Designing a nanobody against an HxlR family transcriptional regulator

The site on this bacterial HxlR family transcriptional regulator posed a problem of mixed chemistry. A short loop of serine, glycine, proline and leucine offered backbone groups and a modest nonpolar surface, while the helices and strands around it carried arginine, glutamate and glutamine. Water solvates such polar side chains well, so a binder that covers them must make up for the interactions they lose.

The target sequence was: MAPHGKAPKKAKKTAPKAVRKSAPRPGRPVRGSATGRPVMALIDLIGRRWVLRILWELRSGPLTFRALQEACGGISPSVLNARLADLKETGLLEHEEAEGYRMTQLGRELTEQLAPLTGWAERWARQLEKSGKA

The starting nanobody (VHH) was: QVQLVESGGGLVQPGGSLRLSCAASGIDISSWIMGWYRQAPGKQRELVARSAGGKYAEYADSVKGRFTISRDNDKSTVYLQMNSLKPEDTAVYYCNIHYWDSSSGKWDKSWGQGTQVTVSS

The predicted pose of the binder on its target:
């Protein structure tokens, strides 16, 4: 069964307001790739402001919208809503009525793949400082 | 096996304070969200406070400014400092933890047995 590429439906007759743009996805144009190579679609997604922060805040368990907004400090409700929609659309988060937002298994796998970058970034920062480029 | 044990409840007069403790065993609490819920007779269990990522906390509107959640990861304990207590705060208070169970690939949760808080003159 082919996966559903579910772009959000535009509000038509009864809700005339702005429509959120679809999340970056493989096989469609994204920043850095006209053909939408999977790694470039991922980089486009995680490079959007707040996306990595939201994922990191959810590592410890489910959070409500309000709790995420407080944890992220300074994110507007509209931006948070758009980022959560992007993350749900790409299968990295899900919403449970009683508990709020939480990572799916796929979302947790992504954060595990990203975790080693922290150590690499520490080494990178020390290298820049040592060479005087920091 | 994850176990949570609440303590610190009791009878207190309006305007008083109590500090609840929740001791956890069988799990490293530093990785996970922990929270306090309460249930008054005849009511549904409701969120009181949750520790969100260790730095920020979510509070029910009815307790904001009066209650503070905190934790001591080295002692595997989460706390609820309750100030300016009102009769409406009377309830059984429960601690919980949400955690990822990697063997099942699912989120799971555990609850304590509860500690009674009664605010009455």
């Amino acid at each position: 069964m082919a996966p559903h590429g579910k772009a959000p439906k535009k509000a038509k007759k009864t809700a005339p307001k702005a429509v959120r743009k679809s999340a970056p996805r493989p096989g469609r144009p994204v920043r850095g790739s006209a053909t939408g190579r999977p790694v470039m679609a991922l980089i486009d997604l995680i490079g959007r402001r707040w996306v990595l922060r939201i994922l990191w805040e959810l590592r410890s368990g489910p959070l409500t919208f309000r709790a995420l907004q407080e944890a992220c400090g300074g994110i507007s409700p509209s931006v948070l809503n758009a980022r959560l929609a992007d993350l749900k659309e790409t299968g990295l988060l899900e919403h449970e009525e009683a508990e709020g937002y939480r990572m799916t298994q796929l979302g947790r796998e992504l954060t595990e793949q990203l975790a080693p970058l922290t150590g690499w970034a520490e080494r990178w920062a020390r290298q820049l400082e040592k060479s005087g480029k920091a | 096996q994850v176990q949570l044990v609440e303590s610190g409840g009791g009878l207190v007069q309006p305007g008083g304070s109590l500090r609840l403790s929740c001791a956890a065993s069988g799990i490293d609490i530093s990785s996970w969200i922990m929270g306090w819920y309460r249930q008054a007779p005849g009511k549904q269990r409701e969120l009181v406070a949750r520790s969100a990522g260790g730095k920020y906390a979510e509070y029910a509107d009815s307790v904001k400014g009066r209650f503070t959640i905190s934790r001591d990861n080295d002692k595997s304990t989460v706390y609820l400092q309750m100030n300016s207590l009102k009769p409406e705060d009377t309830a059984v208070y429960y601690c919980n933890i949400h955690y990822w169970d990697s063997s099942s690939g699912k989120w799971d949760k555990s609850w304590g047995q509860g500690t009674q808080v009664t605010v009455s003159s």

All structures were computed and all binding effects judged by a model's interface score, with nothing measured. Residues are numbered sequentially along each chain, without an antibody scheme. Every mutation was made in the binder, mostly in its recognition loops (CDR1 to CDR3), and each variant was compared with the best design so far, called the parent sequence.

Variant 1. Alanine in place of Ile33 in CDR1, with isoleucine in place of His98 in CDR3, was predicted to be beneficial. Ala33 gave up packing against target Ser60, Gly61 and Leu63 but kept the backbone-to-backbone hydrogen bond with Ser60. Ile98 lay against target Pro62 and Glu99, as histidine had, and binder Arg50 gained a hydrogen bond to the Glu99 backbone. A nonpolar side chain may have suited the proline ring better, although neither mutation was tested alone. Both were carried forward.

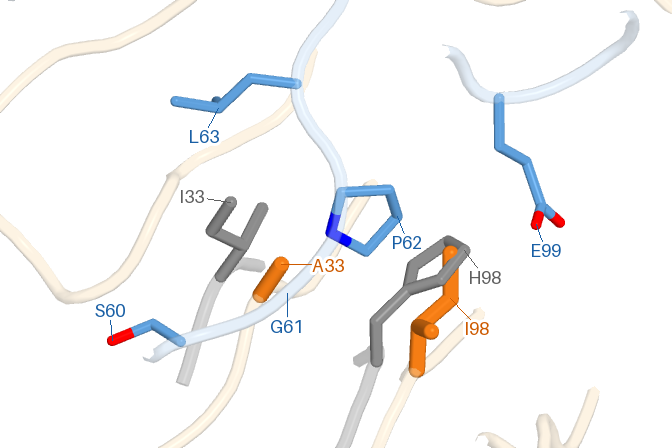
Alanine in place of Ile33 and isoleucine in place of His98 are shown near target Ser60 to Leu63 and Glu99, with old side chains gray, new ones orange and target residues blue. Each close-up shows one of several predicted models, with close polar atoms joined by dashes; only those that persist from model to model count as bonds in the text.

Variant 2. With leucine in place of Ala52 in CDR2 and glutamate in place of Gly105 in CDR3, the binder was predicted to bind worse. Both original residues had only grazed the target. Leu52 now packed against target Leu63, and Glu105 lay against target Gln105 and hydrogen-bonded to it. These added contacts did not explain the decline, and the parent sequence was kept.

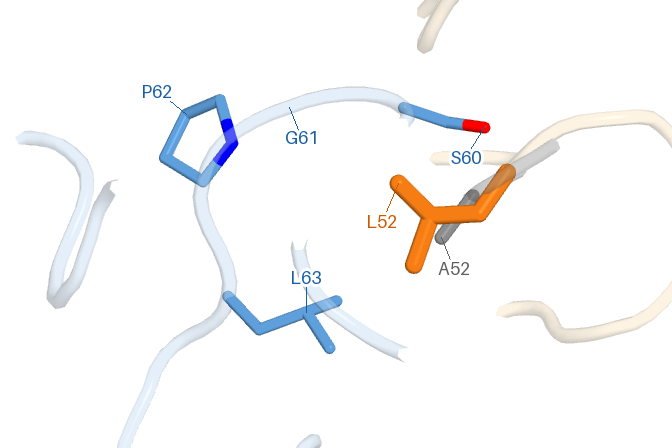
Leucine in place of Ala52 is shown beside target Ser60, Gly61, Pro62 and Leu63.

Variant 3. Methionine in place of Ala52 and glutamine in place of Gly105 were together predicted to be neutral. Met52 covered target Ser60, Gly61 and Leu63 and made a backbone hydrogen bond to Ser60. The new glutamine packed and hydrogen-bonded with the target's Gln105, while binder Tyr56 gained a hydrogen bond to the backbone of target Ala67. The cost of ordering long, flexible side chains may have cancelled these gains. Neither mutation was retained.

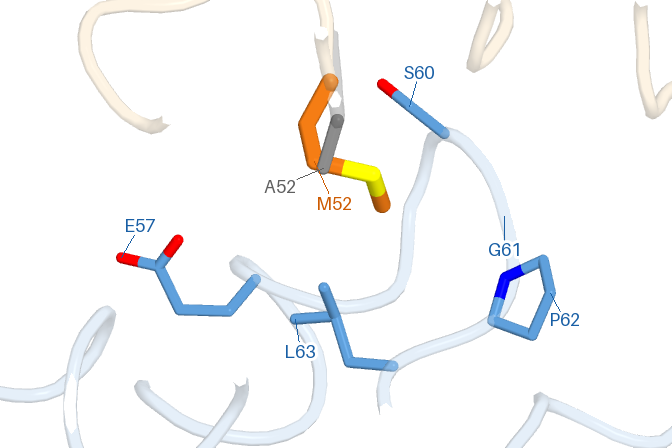
Methionine in place of Ala52 is shown with target Glu57 and Ser60 to Leu63.

Variant 4. The pairing of lysine in place of Ser31 in CDR1 with proline in place of Gly105 was superior by the score. Lys31 preserved the backbone hydrogen bond to target Ser60, and Pro105 rested against target Gln105, which glycine had hardly reached. Proline restricts the backbone and may have steadied CDR3, though a contribution from lysine could not be excluded. This variant became the parent sequence.

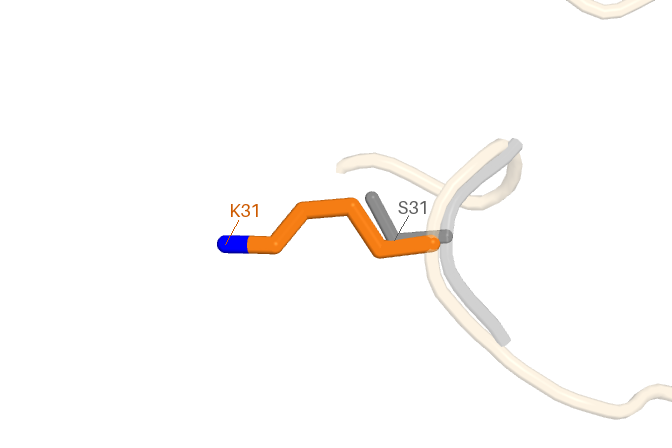
Lysine in place of Ser31 is shown, with no target residue near enough to be drawn.

Variant 5. Histidine in place of Trp32 in CDR1, with asparagine in place of Lys109 in CDR3, was predicted to be strongly deleterious. Tryptophan had packed against target Ser60 and Arg108, whereas the smaller histidine only brushed Ser60. The salt bridge from Lys109 to target Glu99 became a hydrogen bond from an uncharged amide. Either loss could have outweighed the new packing of binder Ala52 against target Leu63, and the variant was dropped.

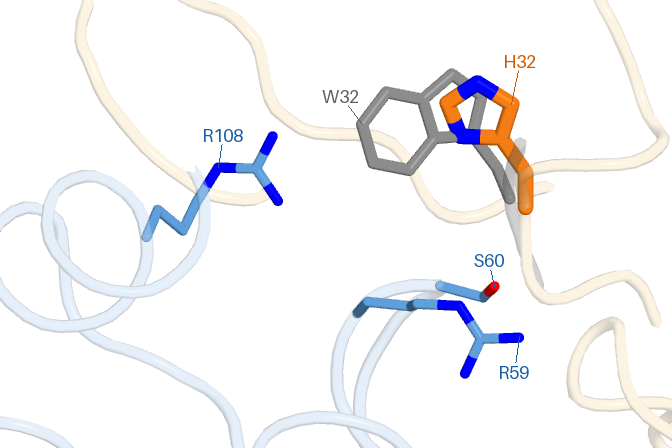
Histidine in place of Trp32 is shown near target Arg59, Ser60 and Arg108.

Variant 6. A design with threonine in place of Lys31 and leucine in place of Gly53 in CDR2 was inferior by the score. Leu53 added packing against target Arg59 and Ser60, where glycine had made little contact. However, binder position 31 lost its backbone hydrogen bond to Ser60, and binder Arg50 lost its bond to the target Glu99 backbone. The extra bulk may have shifted the binder enough to spoil these polar contacts. The parent sequence stood.

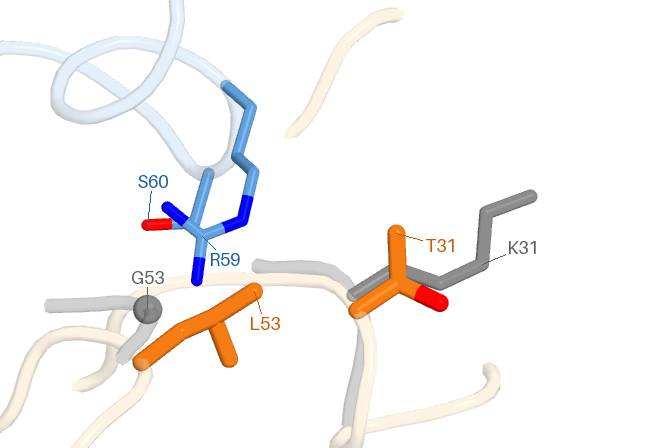
Leucine in place of Gly53 and threonine in place of Lys31 are shown with target Arg59 and Ser60.

Variant 7. Leucine in place of Ala33 came with three CDR2 mutations: threonine in place of Ala52, alanine in place of Gly53 and threonine in place of Ala57. The combination was predicted to bind better. Leu33 kept the backbone bond with target Ser60 and added packing against Gly61 and Pro62. Binder Ala53 made its own backbone hydrogen bond to Ser60, and binder Trp107 gained packing there. Thr52 only skimmed the target, and position 57 still had no steady contact. A closer fit around the target loop seemed to outweigh the loss of bonds from binder Lys31 to target Ser60 and from binder Arg50 to target Glu99, along with the salt bridge from framework Asp61 to target Arg66. All four mutations entered the parent sequence.

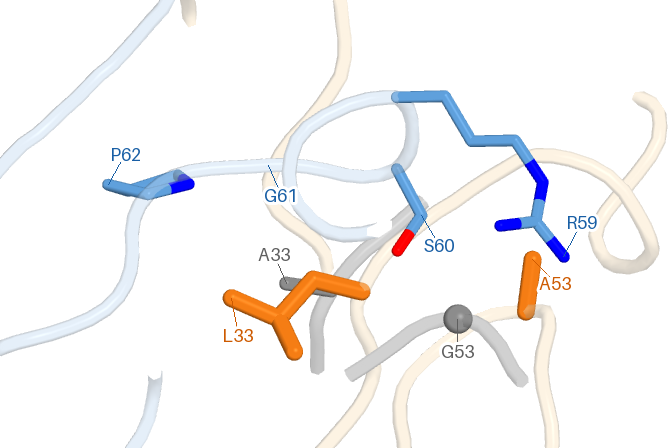
Leucine in place of Ala33 and alanine in place of Gly53 are shown along target Arg59 to Pro62.

Variant 8. Aspartate in place of Ala53 and leucine in place of Glu58, both in CDR2, were far inferior by the score. The binder could not be placed reliably, so its new contacts were unknown. Ala53 had bonded to target Ser60, while Glu58 had scarcely met target Ala67. A charge close to the target loop was one possible cause, and both mutations were discarded.

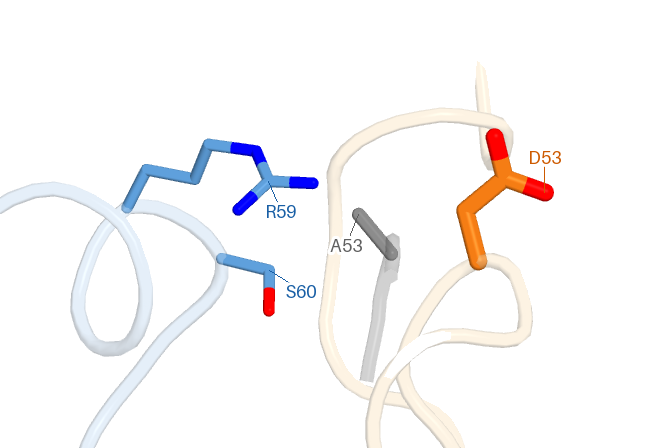
Aspartate in place of Ala53 is shown near target Arg59 and Ser60, with the variant laid onto the pose of the parent sequence.

Variant 9. This design had phenylalanine in place of both Trp32 and Tyr56 (CDR2), leucine in place of Trp100 (CDR3) and arginine in place of Pro105. It was predicted to bind much worse, and no dependable complex emerged. The mutations shrank both tryptophans that had lain against target Arg108 and removed the proline beside target Gln105. They also took the hydroxyl from Tyr56, which had hydrogen-bonded to target Glu70. Any of these could have mattered, and none was kept.

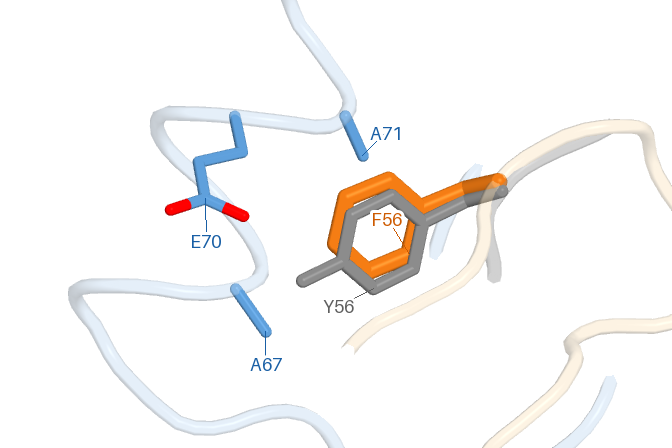
Phenylalanine in place of Tyr56 is shown with target Ala67, Glu70 and Ala71.

Variant 10. Alanine in place of Thr52, with glutamine in place of Trp100, was predicted to be highly deleterious. The binding geometry became uncertain. Thr52 had made only marginal contact, and earlier parent sequences had carried alanine there, so suspicion fell mainly on the loss of Trp100. Its broad ring had packed against target Gln105 and Arg108, a role that a flexible amide would probably fill poorly. The parent sequence was unchanged.

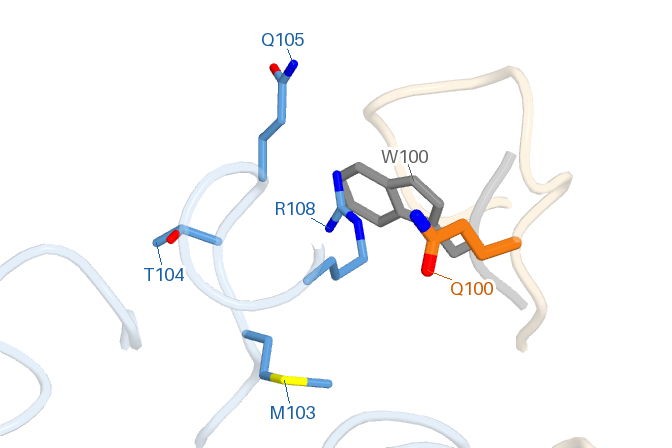
Glutamine in place of Trp100 is shown near target Met103, Thr104, Gln105 and Arg108.

Variant 11. Asparagine in place of Leu33, arginine in place of Gly54 in CDR2, leucine in place of Trp100 and threonine in place of Pro105 made a design greatly inferior by the score. Asn33 added hydrogen bonds to target Ser60 and the backbone of Gly61 and Pro62, but Arg54 brought a positive charge close to target Arg59. Leu100 held only target Arg108, and Thr105 hardly reached target Gln105. Elsewhere, binder Trp32, Ala53 and Tyr56 lost contacts with target Arg108, Ser60 and Ala67, respectively, while binder Glu58 and Ile98 gained contacts with target Thr64 and Glu99. Repulsion and lost packing plausibly outweighed the new bonds, and the variant was set aside.

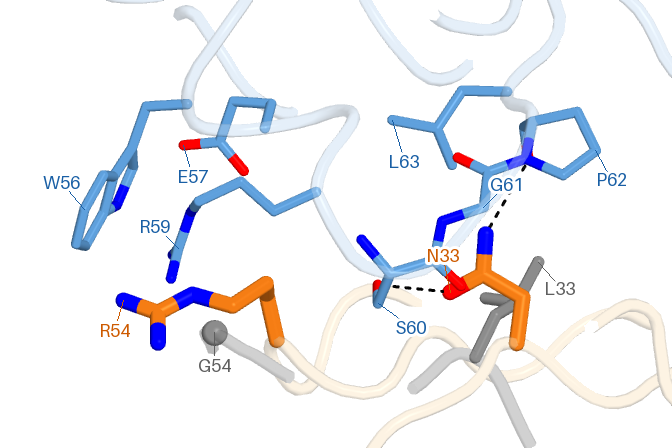
Asparagine in place of Leu33 and arginine in place of Gly54 are shown with target Trp56, Glu57 and Arg59 to Leu63.

Variant 12. Much worse binding was predicted for phenylalanine in place of both Leu33 and Arg50 (CDR2), combined with aspartate in place of both Ile98 and Pro105. There was no trustworthy arrangement to inspect. In the parent sequence, which was retained, Leu33 and Ile98 packed against target Pro62, Arg50 only grazed it, and Pro105 met target Gln105. Bulky rings might have crowded the target loop, and carboxylates are costly to bury against nonpolar surface.

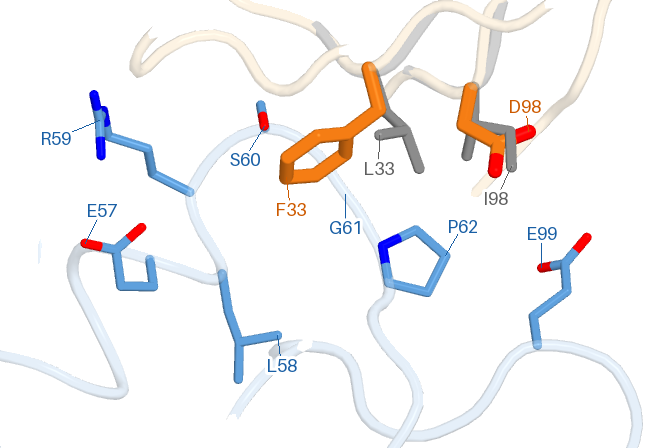
Phenylalanine in place of Leu33 and aspartate in place of Ile98 are shown near target Glu57 to Pro62 and Glu99, with the variant laid onto the pose of the parent sequence.

Variant 13. Arginine in place of Ile98 and asparagine in place of Trp107, both in CDR3, were predicted to be severely deleterious. The model found no convincing placement. Trp107 had spanned target Ser60, Gly61, Arg102 and Arg108 and hydrogen-bonded to the Met103 backbone. Asparagine was probably too small for that role, and arginine may have been a poor partner for target Pro62. Neither was carried forward.

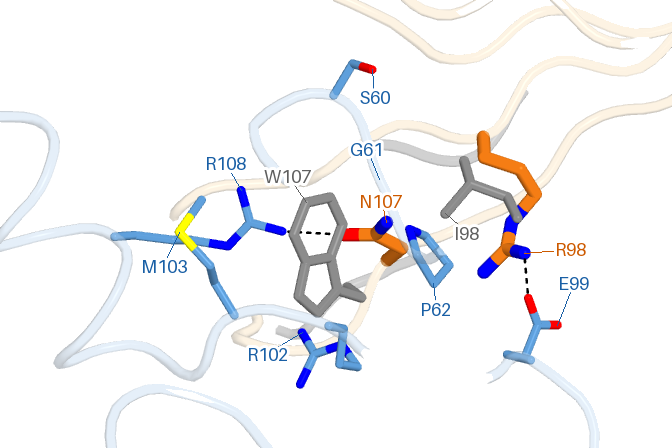
Asparagine in place of Trp107 and arginine in place of Ile98 are shown with target residues including Pro62, Arg102, Met103 and Arg108.

Variant 14. Isoleucine in place of Leu33, leucine in place of Ala53 and phenylalanine in place of both Arg50 and Tyr56 were together far inferior by the score. The complex was too uncertain to yield contacts. Leu53 and Phe56 had each appeared in an earlier inferior variant, which hinted at crowding near target Ser60 or a missing bond to target Glu70, without isolating either. The parent sequence remained.

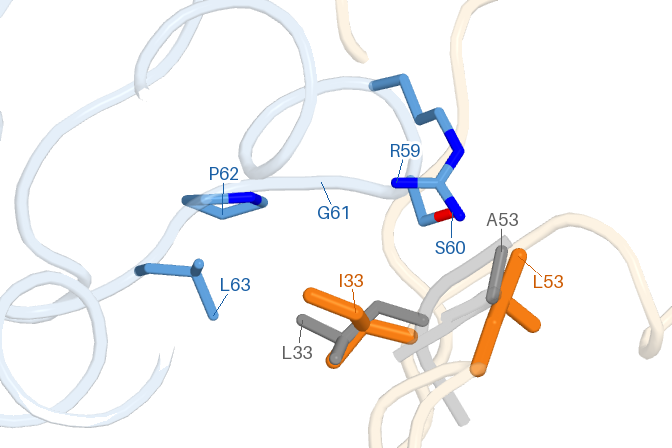
Isoleucine in place of Leu33 and leucine in place of Ala53 are shown beside target Arg59 to Leu63.

Variant 15. With tryptophan in place of Tyr56 and serine in place of Ile98, the nanobody was predicted to bind worse. The new tryptophan still covered target Ala67, Glu70 and Ala71 but lacked tyrosine's hydrogen bond to Glu70. Ser98 only brushed target Ser60 and Pro62, giving up isoleucine's packing against the proline. Either loss could have explained the result, and the variant was not adopted.

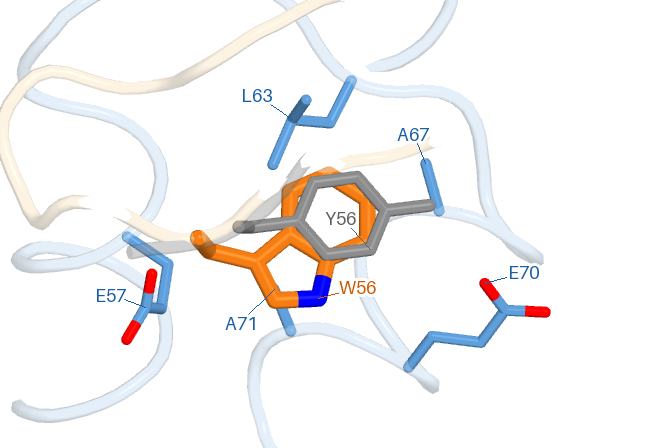
Tryptophan in place of Tyr56 is shown near target Glu57, Leu63, Ala67, Glu70 and Ala71.

Variant 16. Glutamate in place of Tyr56, with leucine in place of Ile98, was predicted to be strongly deleterious. No reliable binding mode was found. Glutamate removed the ring that had lain on the target helix and could have been repelled by target Glu70. Leucine was the milder change, although its different branching might have altered the fit against target Pro62. Both were rejected.

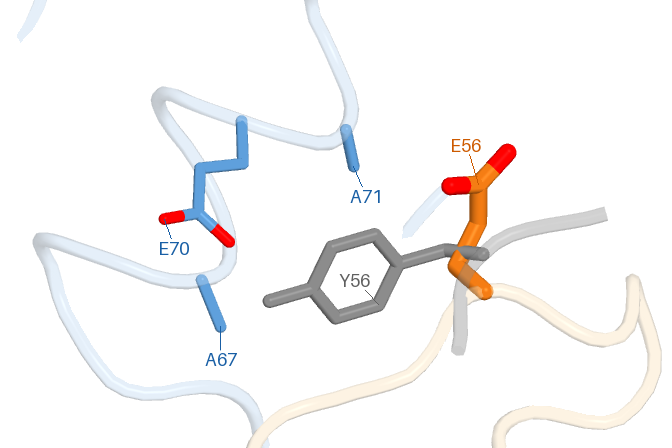
Glutamate in place of Tyr56 is shown with target Ala67, Glu70 and Ala71.

The best design overall was variant 7, which differed from the start by Lys31, Leu33, Thr52, Ala53, Thr57, Ile98 and Pro105. It was far superior to the starting nanobody by the score, and its interface was predicted with moderate confidence.

Its sequence was: QVQLVESGGGLVQPGGSLRLSCAASGIDISKWLMGWYRQAPGKQRELVARSTAGKYTEYADSVKGRFTISRDNDKSTVYLQMNSLKPEDTAVYYCNIIYWDSSSPKWDKSWGQGTQVTVSS

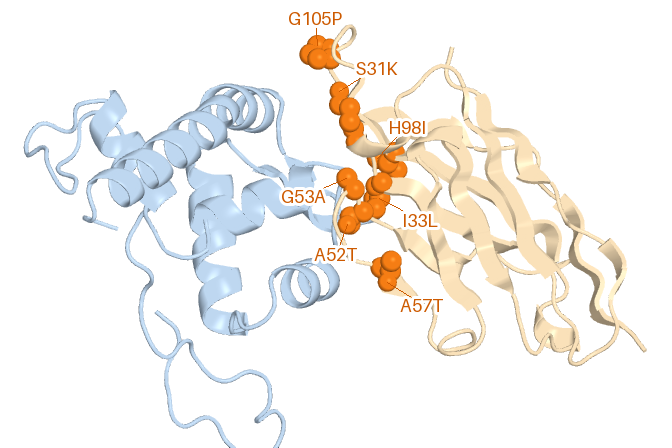
The whole final complex is shown with the target pale blue, the binder pale orange and the side chains that differ from the start as orange spheres.

The predictions favored a binder that held the target's Ser60 to Pro62 loop through backbone hydrogen bonds and moderate nonpolar packing. Binder Leu33 and the small Ala53 supplied the bonds, while the aliphatic side chains of Leu33 and Ile98 met target Pro62. Around that centre, the favored design kept broad tryptophan rings at binder positions 32, 100 and 107 against target Arg108 and nearby residues. It also had a ring with a hydroxyl at binder 56 for target Glu70 and the neighbouring alanines, a compact proline at binder 105 against target Gln105, and a positive charge at binder 109 for target Glu99.

Because mutations always came in groups, these assignments remained inferences. The predictions disfavored variants that shrank the tryptophans, replaced binder Tyr56 or Lys109, put bulk or charge at binder 53, made binder 98 polar, or set like charges near target Arg59 or Glu70. Added contacts alone did not ensure better predicted binding, and the gains came in designs that kept the aromatic residues while adjusting the fit around them.